# Mutational analysis of a nanobody against a nucleotidyltransferase domain-containing protein

The starting design was a 115-residue nanobody that sat against a loop and a neighboring helical patch of its target, a nucleotidyltransferase domain-containing protein from Alphaproteobacteria. All structures and binding effects described here were computed and would need confirmation by experiment.

Target sequence: MTTGSVPPELLDAIVEYFRPLRVILFGSAARGDAGPDSDIDLLVILDDAAPPEKLTLAAGYHSRRSYHRATDVIPCRETVFRRKSRIVGTLAYTAAREGRVVYERR

Starting nanobody: QVQLQESGGGLVQPGGSLRLSCAASGSISSFIALGWYRQPPGKQREWVATISRSGNTNYADSVKGRFAISRDNAKNTVYLQMNDLKPEDTAVYYCNASDDDKPSWGQGTQVTVSS

In silico complex, binder last:
């Protein structure tokens, strides 16, 4: 498993908070190594039974509260990801096509 | 939008058991997640348990080992078996059904645990 252009402390915080099945880096950082000033877009794939409070935008902000760069942390149930990854125009479609898995459970 | 109706609440002594039911007006098999929440007196609603379409379950720490969520797709019903009840479990219990965007909520059933 590669972390690519994701700072290790950010990824560790996300994994600790969400306990995800997988984390996918997408967007401009996924297409090339991001510098310190690049936006970071992460899709956090959760078990369908995940606590609902972890499926909110507020949860995304809480997971990265100590990290100051522009970062989008977007949680998503696994089934939602699977369904939307087949729909052109969705974040899931973009992440499935051009994203990089930077964390996978086990 | 599916209609959800809870039942099975009541007054019970500490250490007792109750089984809550949530009857749906339509199929529950397509929802990604089904769950139970509760609202204690004077407090905000809090999550209790979730069961996924594939049968995976998750519980709030306060109820792990005492509560069990289950589902019966043929009867379009979700259950919450509550064992070893404590006064802190007193609340209105709500059933929830989740899809991508639109949660459906029941009207609630009162559970009171008191000696």

Residues are numbered sequentially along each chain, not by an antibody scheme. On the target loop, the nanobody's framework residue W47 rested against P51 and P52, while CDR2 touched D48, A49 and P51 and hydrogen-bonded to D47. In CDR1, I32 reached target D48, T79 and R83. That arginine formed a salt bridge with D100 of CDR3 but also lay near the like charge of nanobody R53.

## T50→Y/N58→E

In CDR2, T50 touched target A49, and N58 touched A49 and P51. Replacing them with tyrosine and glutamate was computed to be favorable, and this variant became the current lead. E58 kept the same partners, while Y50 also reached target P52. An aromatic ring suits proline's nonpolar surface, although this variant did not separate the two mutations.

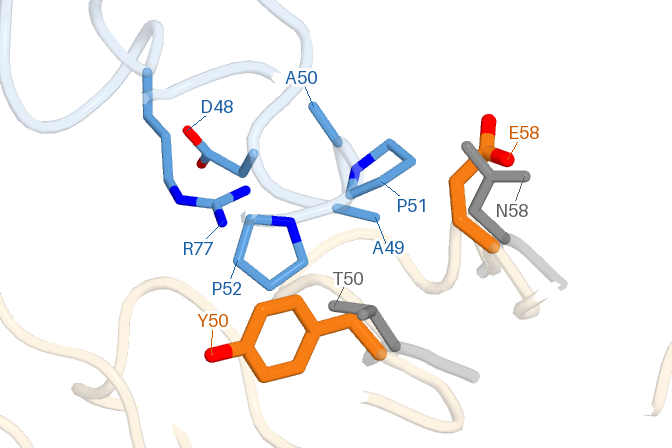
T50→Y/N58→E beside target D48 to P52 and R77, with old side chains gray, new ones orange and target residues blue. Each close-up shows one of several predicted models, with close polar atoms joined by dashes; a bond that most other predictions lack is treated as absent in the text.

## S30→E

S30 in CDR1 hydrogen-bonded through its backbone to target R83. With glutamate there, predicted affinity was far lower. No reliable binding mode emerged, so the cause remained unclear.

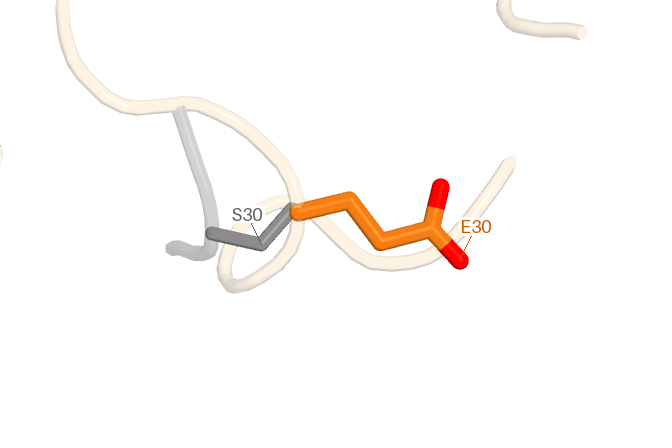
S30→E, with the variant superimposed on the current lead's pose.

## S52→A/E58→L

These mutations removed two polar CDR2 side chains: S52, against target D48, and E58, against A49 and P51. The pair was computed to be strongly unfavorable. The nanobody could not be placed with confidence, and neither mutation could be blamed individually.

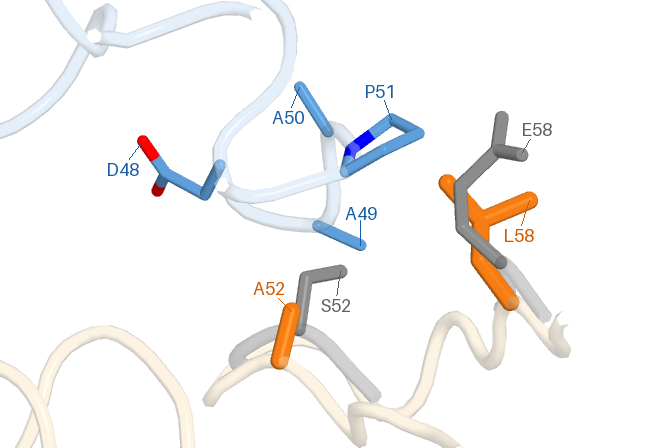
S52→A/E58→L beside target D48, A49, A50 and P51.

## I32→T

In the current lead, nanobody I32 nestled among target D48, R77 and T79. Threonine gave a much lower predicted affinity. It touched the same three residues, but the backbone bond from nanobody S30 to target R83 disappeared. The smaller, more polar side chain may have supported CDR1 less well.

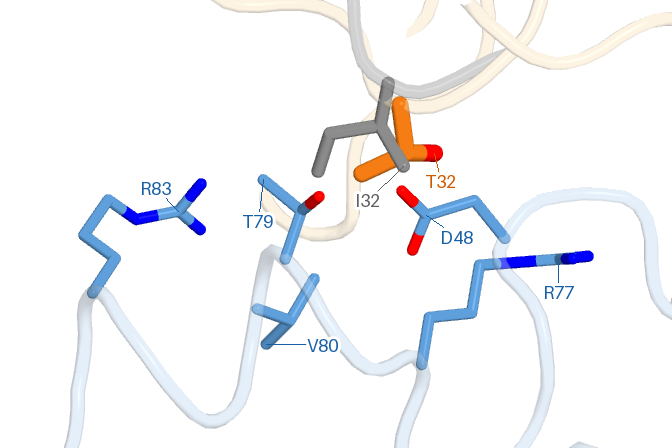
I32→T among target D48, R77, T79, V80 and R83.

## Y50→F

Phenylalanine removed only the hydroxyl of nanobody Y50, which lay against target A49 and P52. This was computed to be unfavorable. The ring kept both contacts, yet nanobody S30 again lost its bond to target R83, suggesting that the hydroxyl indirectly helped seat the nanobody.

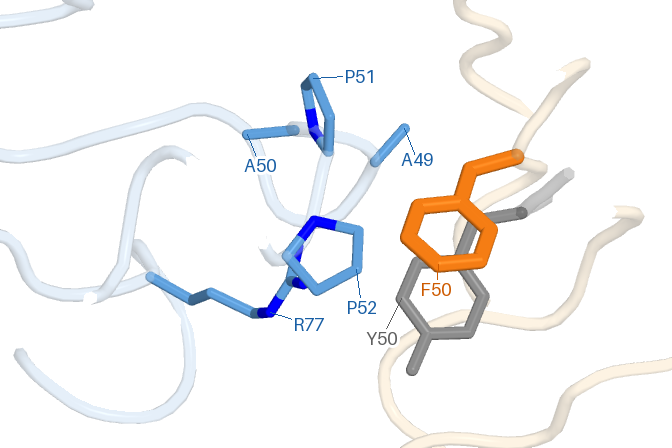
Y50→F near target A49 to P52 and R77.

## I32→V/E58→Y

Valine shortened nanobody I32, which touched target D48, R77 and T79, while tyrosine replaced E58 beside target A49 and P51. Predicted affinity was far lower, and no dependable complex was obtained. Either reduced packing or added bulk could have been responsible.

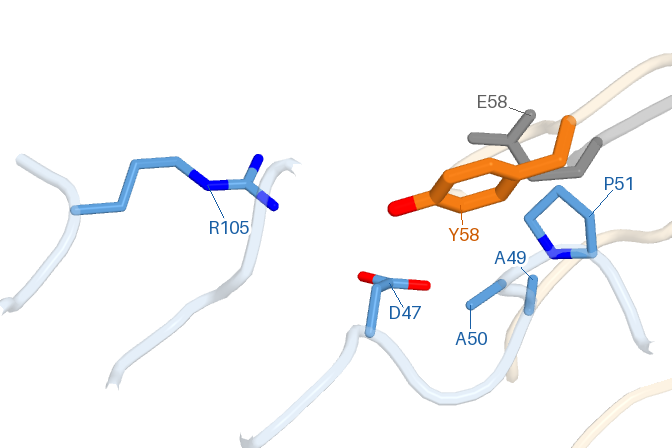
The E58→Y mutation near target D47, A49, A50, P51 and R105.

## N56→S

N56 in CDR2 both pressed against target D47 and hydrogen-bonded to it. Predicted affinity was higher with serine, which was carried forward. S56 kept the hydrogen bond without the additional packing, so a short hydroxyl side chain may have met the carboxylate with less crowding.

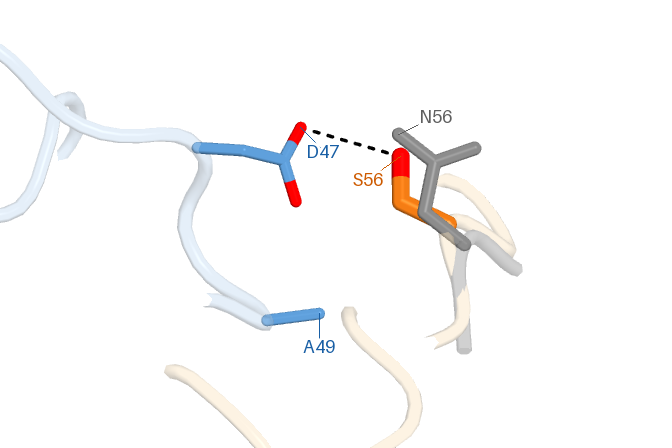
N56→S beside target D47 and A49.

## Y50→T/D101→E

Nanobody Y50, against target A49 and P52, reverted to threonine, while CDR3 residue D101, which had no stable target contact, became glutamate. The combination was computed to be highly unfavorable. T50 touched only A49, E101 found no partner, and nanobody S56 lost its bond to target D47. New contacts from nanobody Y37 to target P52 and nanobody S52 to target A49 apparently did not compensate.

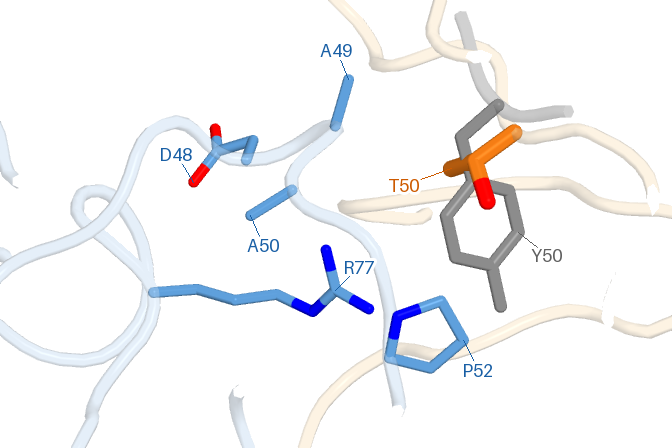
The Y50→T mutation near target D48, A49, A50, P52 and R77.

## S98→D/D101→E

In CDR3, S98 only grazed target R77, and D101 lacked a lasting partner. Changing them to aspartate and glutamate left predicted affinity about the same, and the current lead was retained. D98 formed a salt bridge with R77, and nanobody I32 reached target R83. Nanobody D100, however, lost its bridge to R83 while gaining contact with target V80. One ion pair may simply have been traded for another.

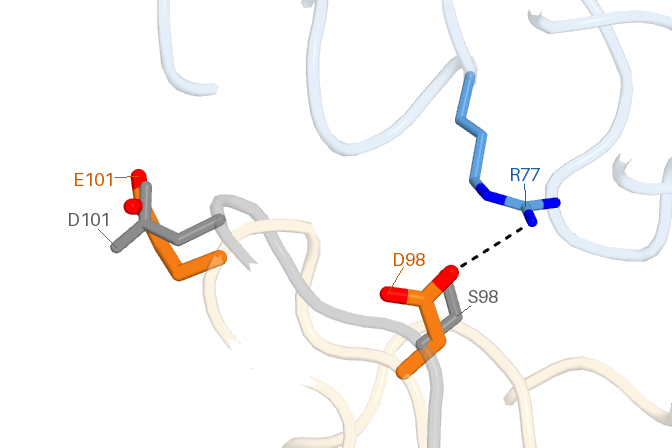
S98→D/D101→E shown with target R77.

## S52→A/D101→E

Alanine replaced nanobody S52, which touched target D48, and glutamate again replaced the unengaged D101. The computed effect was roughly neutral, so neither was adopted. A52 touched target D48 and A49, while E101 remained free. The serine hydroxyl thus seemed dispensable, pointing tentatively to E58→L as the liability in S52→A/E58→L.

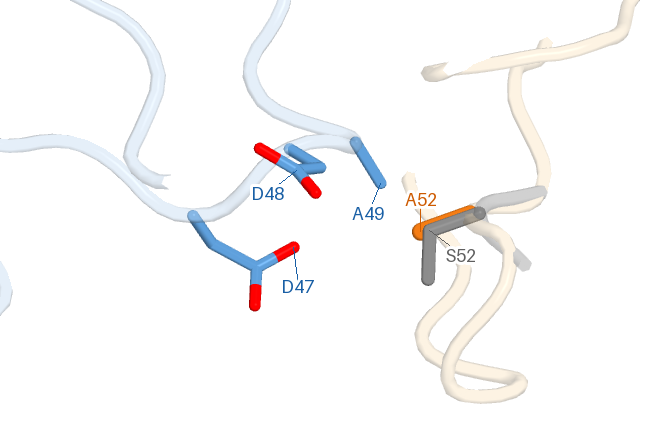
The S52→A mutation beside target D47, D48 and A49.

## F31→I/P103→Q

F31 in CDR1 merely brushed target R83, and P103 in CDR3 had no persistent target contact. Their joint replacement was computed to be favorable and gave the new current lead.

Neither new residue steadily engaged the target, but nearby positions changed. Nanobody S98 and the backbone of D99 hydrogen-bonded to target R77, nanobody I32 gained contact with target R83, and nanobody R53 no longer sat close to that arginine. Removing a bulky ring, a rigid proline or both may have let the loops settle more closely onto the target.

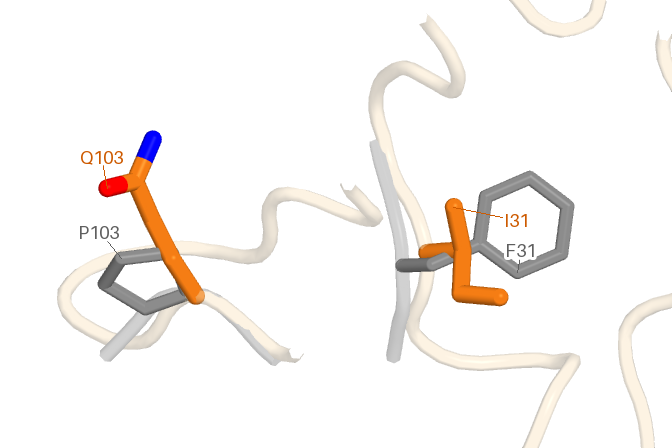
F31→I/P103→Q, with no target residue near enough to be drawn.

## D100→L

Leucine replaced the CDR3 aspartate that formed a salt bridge with target R83. Predicted affinity was much lower, and the binding mode became uncertain. A hydrocarbon side chain cannot balance arginine's charge, which plausibly explained the loss.

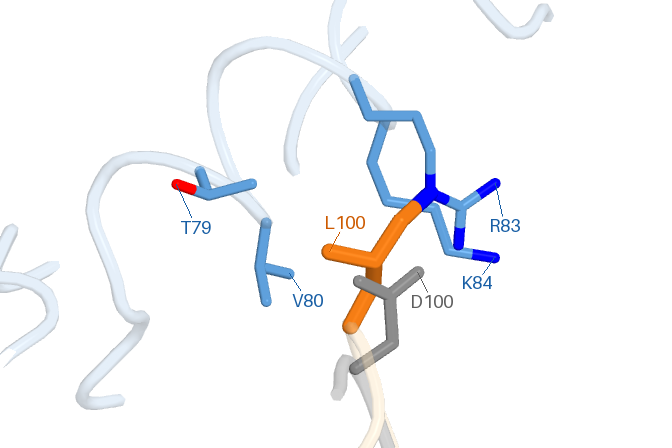
D100→L near target T79, V80, R83 and K84.

## Y50→T/S98→D

This variant altered nanobody Y50, which lay on target A49 and P52, and nanobody S98, now hydrogen-bonded to target R77. It was computed to be strongly unfavorable and yielded no trustworthy structure. Disturbing two parts of the interface at once may have been too costly.

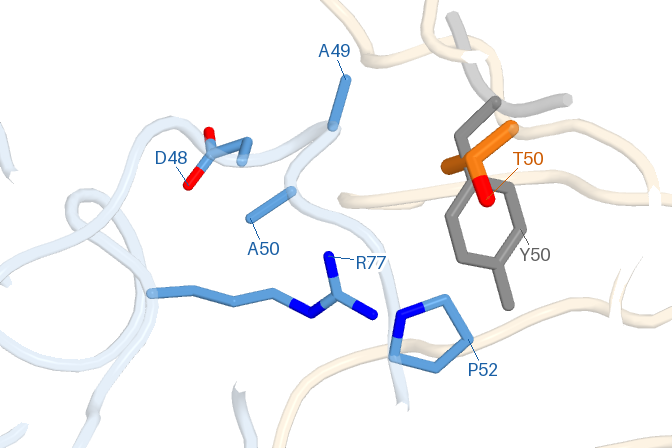
The Y50→T mutation beside target D48, A49, A50, P52 and R77.

## Y50→I

A branched aliphatic side chain took the place of the nanobody tyrosine against target A49 and P52. The result was a far lower predicted affinity. I50 reached only A49, and nanobody I32, S98 and D99 all lost contact with target R77, although nanobody D101 gained a salt bridge to target K84. Hydrophobicity without the ring's reach appeared insufficient.

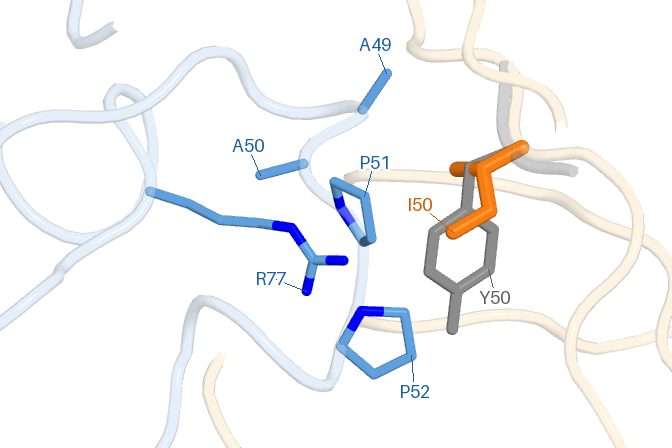
Y50→I near target A49 to P52 and R77.

## S29→D/S98→L

S29 in CDR1 made glancing contact with target R83, while S98 in CDR3 hydrogen-bonded to target R77. Substituting aspartate and leucine was computed to be unfavorable. D29 had no stable partner, and L98 lay against R77 without the hydrogen bond. Nanobody D99 also lost its bond to R77, and I32 its contact with R83. Weaker polar bonding around R77 was a plausible cause, though S29→D may have contributed.

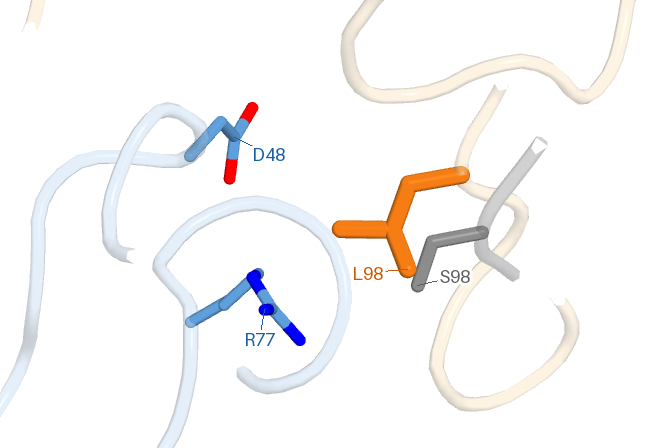
The S98→L mutation beside target D48 and R77.

## Y50→T

Here the reversion of nanobody Y50, which touched target A49 and P52, was made alone. Predicted affinity was lower. T50 retained only A49, and target R77 lost its contacts with nanobody I32, S98 and D99. This isolated a contribution from the tyrosine, whose reach to P52 probably helped position the rest of the interface.

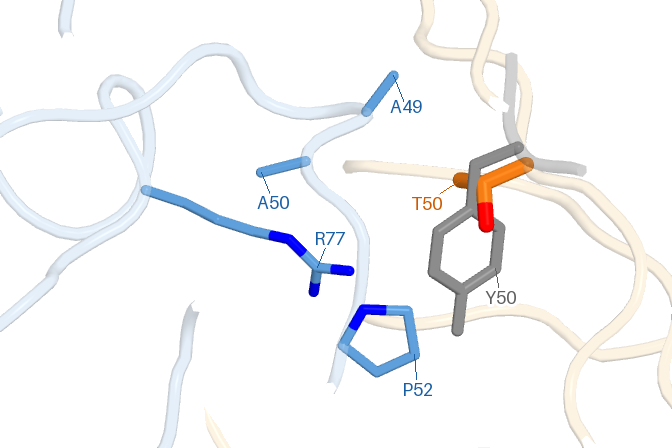
Y50→T near target A49, A50, P52 and R77.

## The final design: F31→I/T50→Y/N56→S/N58→E/P103→Q

The best design combined T50→Y/N58→E, N56→S and F31→I/P103→Q. Its predicted affinity was far higher than that of the starting nanobody, and its interface was modelled with confidence.

Final nanobody: QVQLQESGGGLVQPGGSLRLSCAASGSISSIIALGWYRQPPGKQREWVAYISRSGSTEYADSVKGRFAISRDNAKNTVYLQMNDLKPEDTAVYYCNASDDDKQSWGQGTQVTVSS

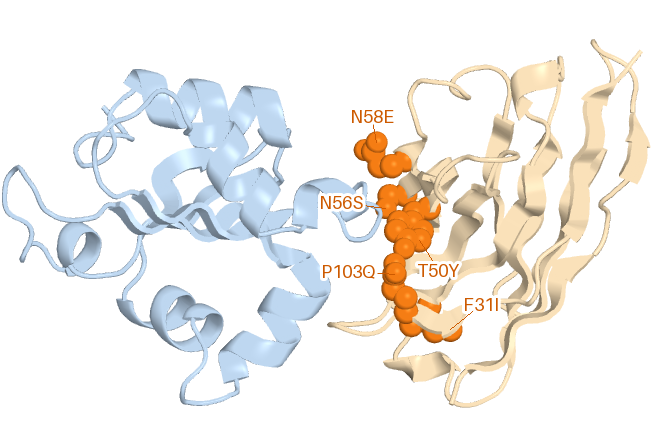
The final complex, with the target pale blue, the nanobody pale orange and the mutated side chains as orange spheres.

Along the target loop, the predictions favored aromatic cover for the alanine and prolines: nanobody W47, which was never varied, on P51 and P52, and tyrosine at nanobody position 50 on A49 and P52. They preferred a small hydrogen-bonding serine at position 56, facing target D47, and supported keeping glutamate at 58, although its replacements were tested only in pairs.

Around target R77 and R83, they favored isoleucine packing at nanobody position 32, surrounded by polar contacts. Nanobody S98 and the D99 backbone bonded to R77, while the S30 backbone and the acidic side chains of D99 and D100 engaged R83. Positions without steady target contact also mattered, as the I31 and Q103 pair showed. The predictions argued against phenylalanine, isoleucine or threonine at 50, threonine at 32, glutamate at 30, and exchanging the charge at 100 for leucine.